# A nanobody against the helix and strand edge of an ACT domain

The binder covers a helix and the neighbouring strand of an amino acid-binding ACT domain-containing protein from Alteromonadaceae. This surface mixes charged and hydrophobic side chains with exposed backbone.

Target sequence: MTHTINLIAQSRPETMERVLRVVRHRGFALNAVEMKNCDQSNTVNIQLTVSGERPISNLEHQLKKLYDVTELELNSALSQSAVAMNA

Starting nanobody: QVQLVESGGGLVQAGGSLRLSCAASGSDLRKIYMGWYRQAPGKQRELVAVILPGKGPVYADSVEGRSTISSDNAKNTVYLQLSSLKPEDTAVYYCNALFSPIEGDSTAHLYWGQGTQVTVSS

The predicted pose of the binder on its target:
């Protein structure tokens, strides 16, 4: 199961390391990362593509608890497919 | 300009061992994520092992107890030691890495190597 997580966080020296620590701890495969830092707003936009058999909510909850994270959006292929088919 | 190059693959008999290497070039930045993955024919790419600075490694269940990931920062190289190899370990093995972000209006992304073939015969 592949999930895309889009984060907006405050840009701090160890923000990305903190995010990656959570991904590793929850045992998800990291398939892709794109990170864009903006000094003007002191924010970082992080897009993670992860896969695994464990419930994605465990990863989502832990990422939302990080002090630096201000926004998080989860997008799942399974959830998208189910919603599109029923709508 | 970062490049990751895997090596150390080859043909080995079941029960044998191999050490895979992933050499990085083109960056003096600190590696903050290092992983090994594999893809067998007709299957999706799967995690084998991952290590972060200052943390112990995490292994996939299928290789737990038969693999060790390590890094040599002086050589800018990450290793995967595989032992007690089985025919089902046959796959192309890939490394990936993410480097510490650059300050300013910059981007970073996960880099992948080209892969090294491991073939385990019975």
């Amino acid at each position: 199961m592949t999930h895309t997580i889009n984060l907006i966080a405050q840009s701090r020296p160890e923000t990305m390391e903190r995010v990656l620590r959570v991904v590793r701890h929850r045992g998800f495969a990291l398939n892709a990362v794109e990170m864009k830092n903006c000094d003007q707003s002191n924010t970082v936009n992080i897009q993670l593509t992860v896969s695994g058999e464990r419930p994605i909510s465990n990863l989502e909850h832990q990422l939302k608890k990080l002090y630096d994270v201000t926004e998080l959006e989860l997008n799942s292929a399974l959830s998208q497919s189910a919603v599109a088919m029923n709508a | 300009q970062v490049q990751l190059v895997e090596s150390g693959g080859g043909l080995v008999q079941a029960g044998g061992s191999l050490r895979l290497s992933c050499a990085a070039s083109g960056s003096d930045l600190r590696k903050i994520y290092m992983g090994w993955y594999r893809q067998a024919p007709g299957k999706q790419r799967e995690l084998v092992a991952v290590i972060l600075p200052g943390k112990g490694p995490v292994y996939a269940d299928s290789v737990e107890g038969r693999s060790t990931i390590s890094s040599d920062n002086a050589k800018n190289t990450v290793y995967l030691q595989l032992s007690s190899l089985k025919p089902e370990d046959t796959a192309v093995y890939y490394c990936n890495a993410l480097f510490s972000p650059i300050e300013g209006d910059s981007t970073a992304h996960l880099y992948w190597g080209q892969g090294t073939q491991v073939t385990v015969s019975s």

All structures and outcomes here come from computational prediction, with no laboratory measurement. Numbering runs sequentially along each chain, without an antibody scheme. Substitutions are always in the binder, and each candidate is compared with the parent sequence, the best design so far.

## The binder's loops over the helix

Lys55 in CDR2 rests against target Arg21, despite their like charges. Is Lys55→Gly expected to keep, gain or lose binding?

It is likely to lose binding, and no reliable pose emerges. The lysine's packing may outweigh the repulsion, or glycine may loosen the loop.

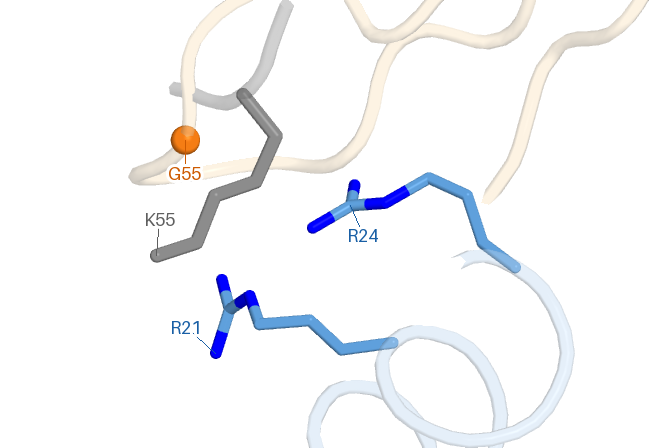
Lys55→Gly near target Arg21 and Arg24, with the old side chain gray, the new one orange and target residues blue. In every panel, a dashed line is a polar contact in that particular model; some don't hold up in repeat predictions, and the text doesn't count them.

Neither Gly54 in CDR2 nor Ile102 in CDR3 touches the target consistently. Does Gly54→Thr + Ile102→Arg compromise binding?

No, it strengthens predicted binding, and both substitutions enter the parent sequence. The contacts do not explain why: neither new residue finds a steady partner, and binder Gly104 and Asp105 lose hydrogen bonds to target Asn37 and Asp39, respectively.

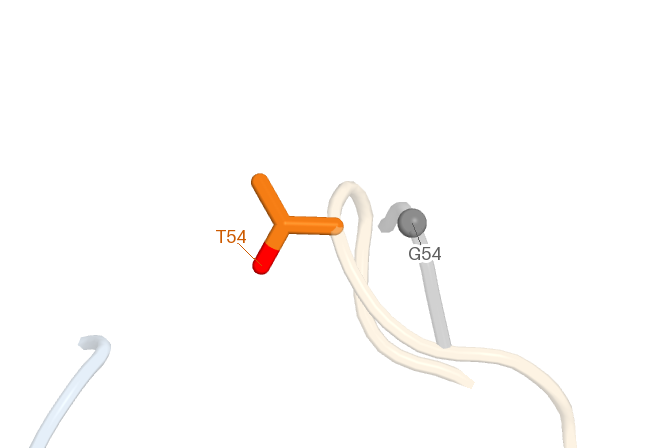
Gly54→Thr, with no target residue close enough to draw.

Tyr33 in CDR1 lies against target Leu20 and Leu30, while Gly56's backbone hydrogen-bonds to target Arg24. How would affinity compare with Tyr33→Phe + Gly56→Tyr?

Predicted affinity is far lower, with no dependable pose. The removed hydroxyl and the added ring cannot be judged separately.

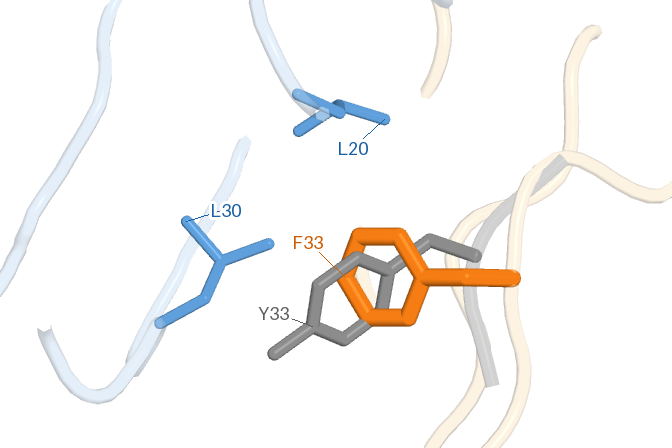
Tyr33→Phe overlaid on the parent's pose, beside target Leu20 and Leu30.

Ala108 in CDR3 touches target Met35 and pairs with its backbone. What should we expect from Gly56→Tyr + Ala108→Ser, which also replaces the glycine bonded to target Arg24?

A large loss of binding is likely. The complex is too uncertain to show what goes wrong.

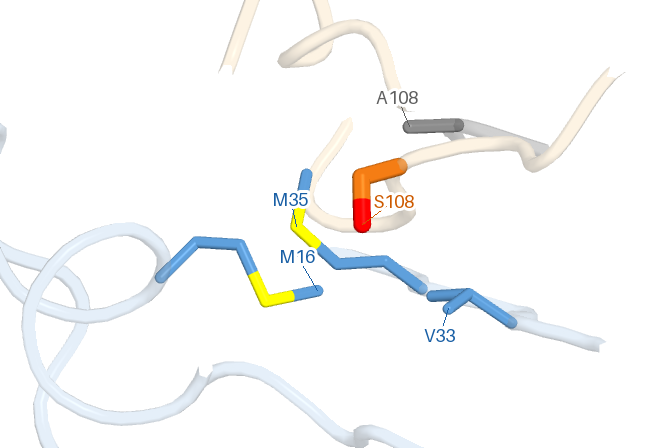
Ala108→Ser overlaid on the parent's pose, near target Met16, Val33 and Met35.

Leu52 in CDR2 sits on target Leu20, Arg21 and Arg24. Does Leu52→Phe + Ala108→Ser, with its second change beside target Met35, weaken binding?

Yes, severely in the prediction. Both side chains grow, but without a trustworthy pose neither can be blamed.

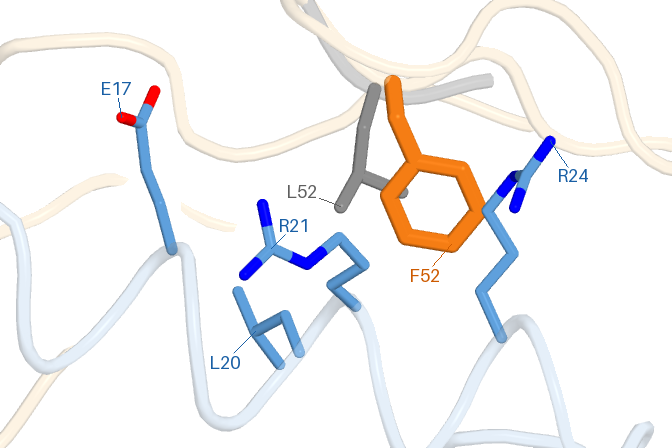
Leu52→Phe overlaid on the parent's pose, facing target Glu17, Leu20, Arg21 and Arg24.

## The hydrophobic patch between helix and strand

Pro101 in CDR3 rests on target Met35. Imagine a binder differing only by Pro101→Glu: how would its affinity compare?

Modelled affinity is much lower, and the binder's placement becomes uncertain. Proline probably both stiffens the loop and gives methionine a nonpolar neighbour, which a flexible, charged glutamate cannot do.

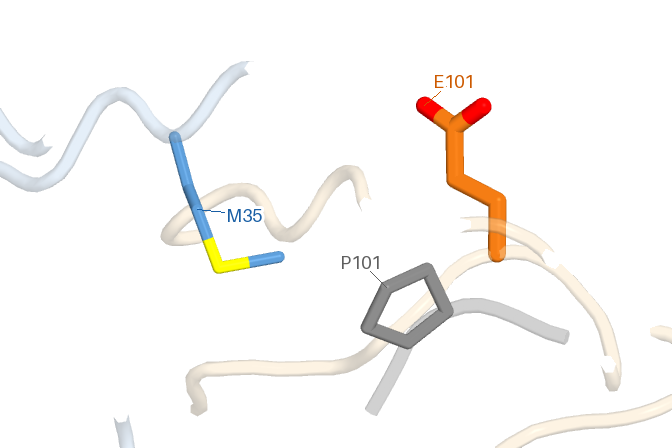
Pro101→Glu overlaid on the parent's pose, beside target Met35.

Leu52 covers the target helix, and Gly56 bonds to target Arg24. Would Leu52→Phe + Gly56→Tyr keep, gain or lose binding?

It is likely to lose a great deal. No convincing pose forms, so how the two rings sit in this parent sequence is unknown.

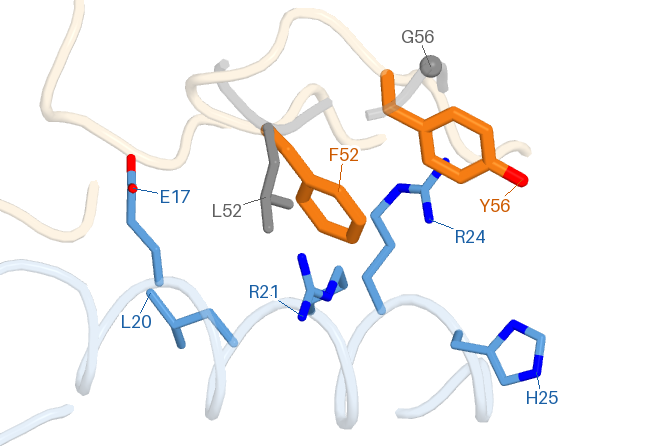
Leu52→Phe + Gly56→Tyr overlaid on the parent's pose, near target Glu17, Leu20, Arg21, Arg24 and His25.

Ile32 in CDR1 touches target Met16, close to where Leu52 meets target Leu20. Is binding compromised by Ile32→Leu + Leu52→Phe?

Yes, predicted binding falls sharply, again without a credible pose. Both positions stay hydrophobic, so shape may matter, though the cause is unresolved.

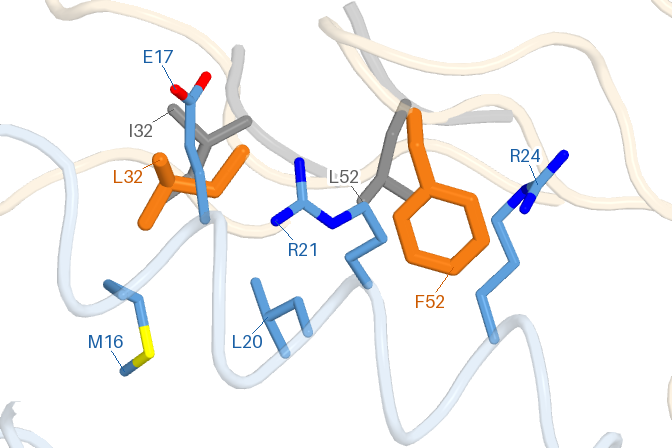
Ile32→Leu + Leu52→Phe overlaid on the parent's pose, near target Met16, Glu17, Leu20, Arg21 and Arg24.

## Arg24 and the strand edge of the target

Val58 in CDR2 leans on target Arg24, and Ala108 pairs with target Met35. How would a Val58→Asp + Ala108→Ser version compare?

It has higher predicted affinity and becomes the parent sequence. Asp58 keeps the packing and adds a salt bridge to target Arg24, while Ser108 retains alanine's contacts. Binder Leu47 now reaches target Arg24 and binder Leu98 reaches target Met35, although binder Asn96 loses a hydrogen bond to target Leu30. The charge pair is a plausible cause, but it is not tested alone.

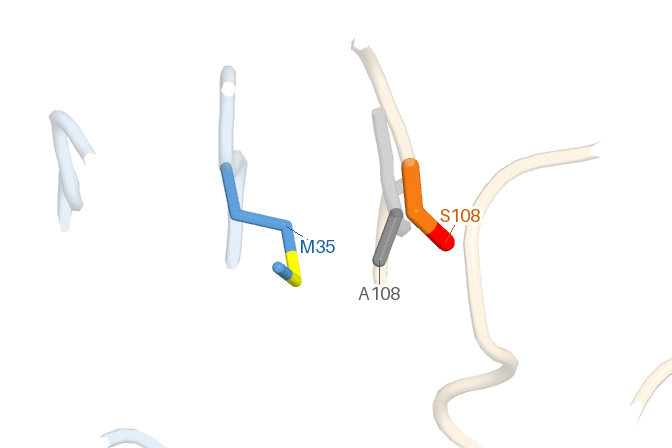
Ala108→Ser beside target Met35.

Leu98 in CDR3 nestles among target Met16, Val33 and Met35, and Ser108 also touches Met35. What is expected of Leu98→Phe + Ser108→Gly?

It is likely to lose binding. Phe98 reaches the same partners, while Gly108 keeps the backbone bond but no longer packs against the methionine. That missing contact, a looser loop or a poorly fitting ring could be responsible.

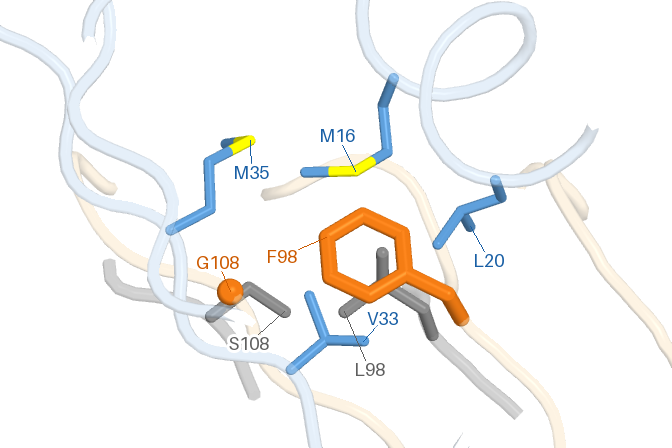
Leu98→Phe + Ser108→Gly near target Met16, Leu20, Val33 and Met35.

Tyr33 spans target Leu20 and Leu30, while Ser106 in CDR3 touches target Asn37 and pairs with its backbone. Does Tyr33→Phe + Ser106→Gly compromise binding?

Yes, modelled binding weakens, and the pose shifts. Phe33 keeps only target Leu20, and Gly106 leaves target Asn37 and just grazes Met35. Binder Ile32 loses target Met16, and binder Tyr37 loses target Ala29 and Leu30. New contacts, from binder Thr54 to target Pro13 and binder Asp58 to target Arg21, apparently fail to compensate.

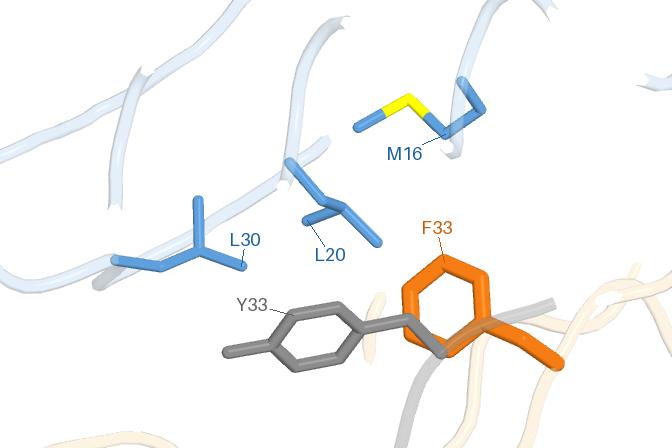
Tyr33→Phe near target Met16, Leu20 and Leu30.

Leu52 now touches target Glu17 and Arg21, and Thr107 in CDR3 touches target Lys36. How would affinity compare after Leu52→Phe + Thr107→Val?

Predicted affinity is roughly unchanged, so the parent sequence stays. Phe52 adds target Leu20, Val107 adds target Glu34, and binder Ile32 reaches target Met35. More contacts need not mean a better design.

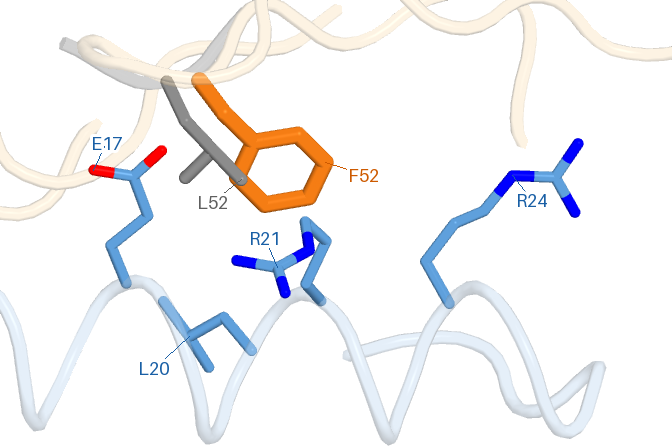
Leu52→Phe facing target Glu17, Leu20, Arg21 and Arg24.

Asp58 forms the salt bridge with target Arg24, and Leu98 contacts target Met16, Val33 and Met35. Would Asp58→Asn + Leu98→Val keep, gain or lose binding?

A large loss is likely, with no reliable pose. Asparagine removes the charge and valine shortens a hydrophobic side chain, and either could be costly.

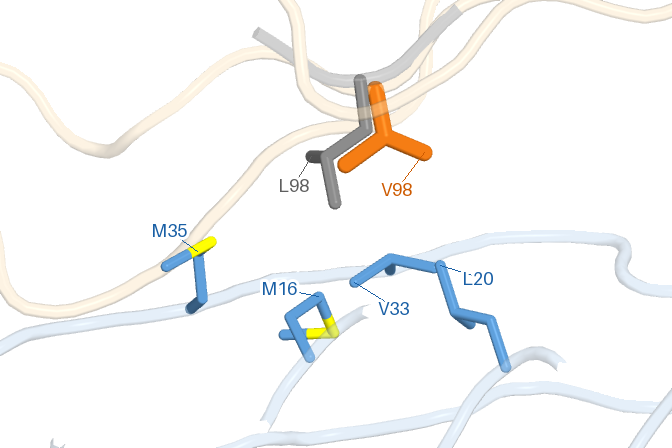
Leu98→Val overlaid on the parent's pose, near target Met16, Leu20, Val33 and Met35.

## CDR2 along the helix face

Leu52 still lies against target Glu17 and Arg21. Does Leu52→Phe alone compromise binding?

No, it strengthens predicted binding and is carried forward. The ring keeps both partners and adds target Leu20, probably covering the helix more fully. This suggests that Thr107→Val cancelled the benefit earlier. The other pairings with Phe52 involved different partners and an older parent sequence.

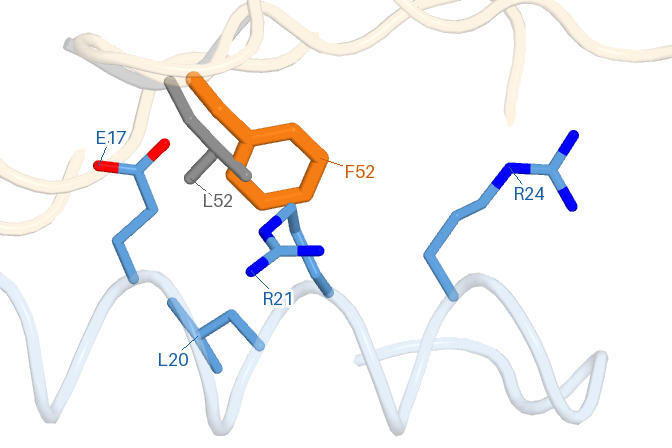
Leu52→Phe against target Glu17, Leu20, Arg21 and Arg24.

Pro53 touches target Glu17, while Gly56 no longer has a steady partner. How would a Pro53→Ser + Gly56→Tyr binder compare?

Its predicted affinity is higher, making it the parent sequence. Ser53 hydrogen-bonds to target Glu17, while binder Thr54 loses the contacts it had developed there. Tyr56 lies against target Arg21, a natural partner for an aromatic ring. The credit cannot be divided, but Tyr56's earlier showings suggest that its value depends on the surrounding sequence.

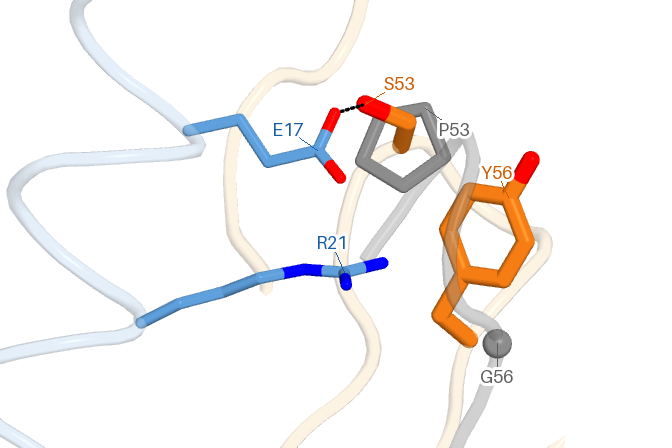
Pro53→Ser + Gly56→Tyr beside target Glu17 and Arg21.

## The target's leucines and the strand beside CDR3

Tyr33 still covers target Leu20 and Leu30, and Ser106 still pairs with target Asn37. What is expected of Tyr33→Phe + Ser106→Gly in this parent sequence?

It is likely to lose much of its binding, and no dependable pose remains. The remodelled CDR2 does not rescue this pair.

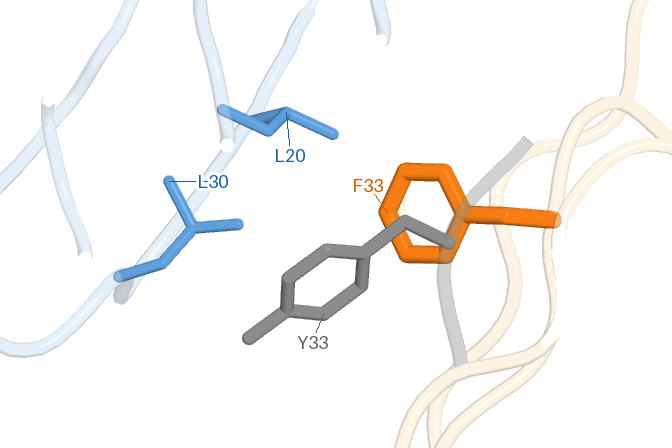
Tyr33→Phe overlaid on the parent's pose, beside target Leu20 and Leu30.

His109 in CDR3 touches target Glu34. Is binding compromised by Tyr33→Phe + His109→Arg, which also alters the ring over the two target leucines?

Yes, heavily in the prediction, even though Arg109 forms a salt bridge with target Glu34. Phe33 loses target Leu30, as does binder Tyr37, whose hydrogen bond to that backbone disappears. Binder Ile32 trades target Glu17 for Met35, binder Ser108 stops packing on target Met35, and binder Pro101 gains target Asn37. Tyr33's hydroxyl may help seat the binder at Leu30.

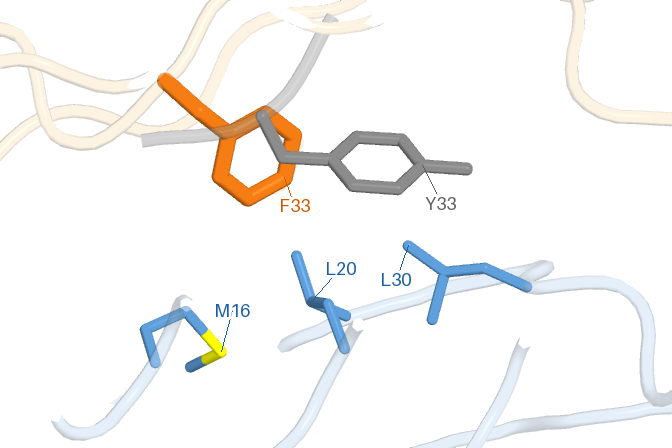
Tyr33→Phe near target Met16, Leu20 and Leu30.

Lys31 in CDR1 has no steady target contact, whereas Ser106 packs and pairs with target Asn37. How would affinity compare with Lys31→Ile + Ser106→Gly?

Computed affinity is lower. Ile31 finds no partner, and Gly106 keeps the backbone bond but loses the packing. Serine may help steady the strand pairing, although an effect of Ile31 cannot be excluded.

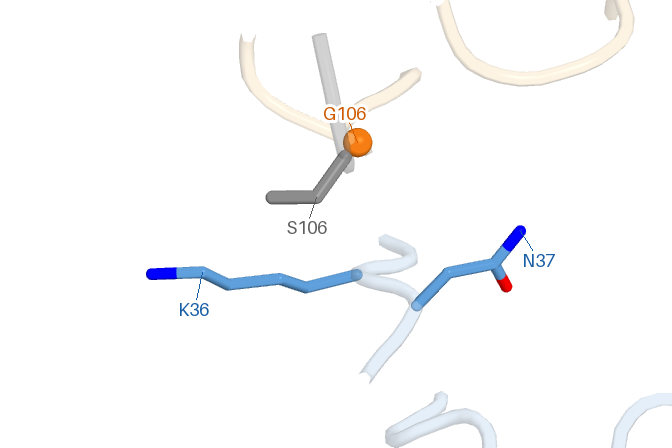
Ser106→Gly beside target Lys36 and Asn37.

Asp105 in CDR3 has no steady partner, while Tyr33 rests on target Leu20 and Leu30. Would Tyr33→Phe + Asp105→Pro keep, gain or lose binding?

It is likely to lose a great deal, with no trustworthy pose. Proline could distort the loop, but every candidate containing Phe33 fares worse, which casts suspicion on the missing hydroxyl without isolating it.

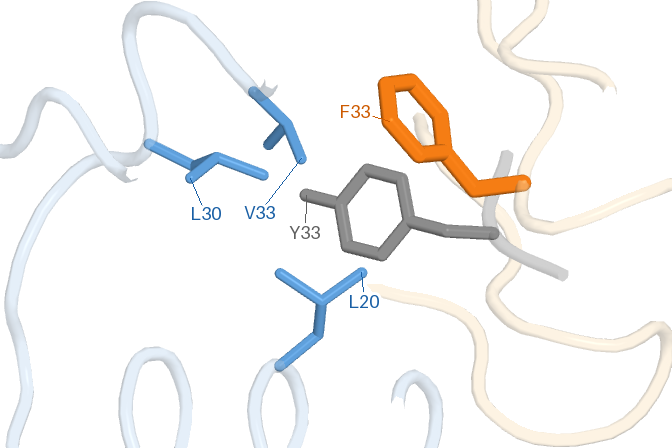
Tyr33→Phe overlaid on the parent's pose, near target Leu20, Leu30 and Val33.

## The whole interface

The best design carries Leu52→Phe + Pro53→Ser + Gly54→Thr + Gly56→Tyr + Val58→Asp + Ile102→Arg + Ala108→Ser. Its interface is confidently modelled, and its predicted binding is far better than the starting nanobody's.

Final sequence: QVQLVESGGGLVQAGGSLRLSCAASGSDLRKIYMGWYRQAPGKQRELVAVIFSTKYPDYADSVEGRSTISSDNAKNTVYLQLSSLKPEDTAVYYCNALFSPREGDSTSHLYWGQGTQVTVSS

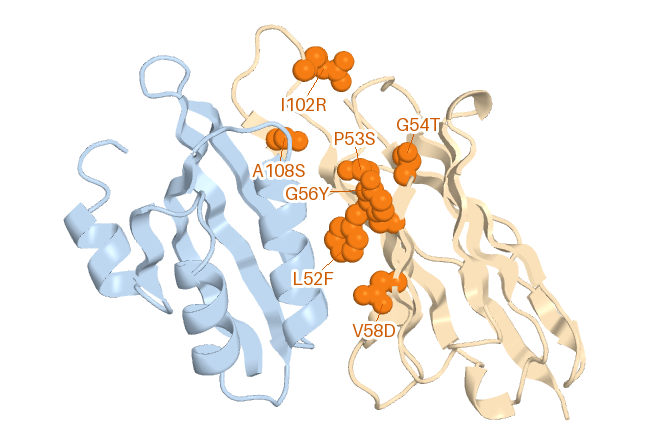
The final complex, with the target pale blue, the binder pale orange and side chains that differ from the start shown as orange spheres.

On the target helix, the predictions favor an aromatic binder residue at 52 covering Glu17, Leu20 and Arg21, and an acidic one at 58 facing Arg24. With those in place, they favor a hydrogen-bond donor at 53 for target Glu17 together with a ring at 56 for target Arg21.

Between helix and strand, they favor keeping binder Ile32, Leu98 and Pro101 against the patch formed by target Met16, Val33 and Met35, and binder Tyr33 over target Leu20 and Leu30. Along the strand, binder Ser106, Ser108 and Leu110 pair backbones with target Asn37, Met35 and Val33, respectively. Framework Tyr37 and Trp112 extend the hydrogen bonding to the backbones of target Leu30 and Asn31.

The predictions argue against glycine at binder position 55 and glutamate at 101. From paired substitutions only, they also discourage phenylalanine at 33, glycine at 106 or 108, resizing Leu98 and neutralizing Asp58. An extra salt bridge does not appear to make up for disturbing this packing.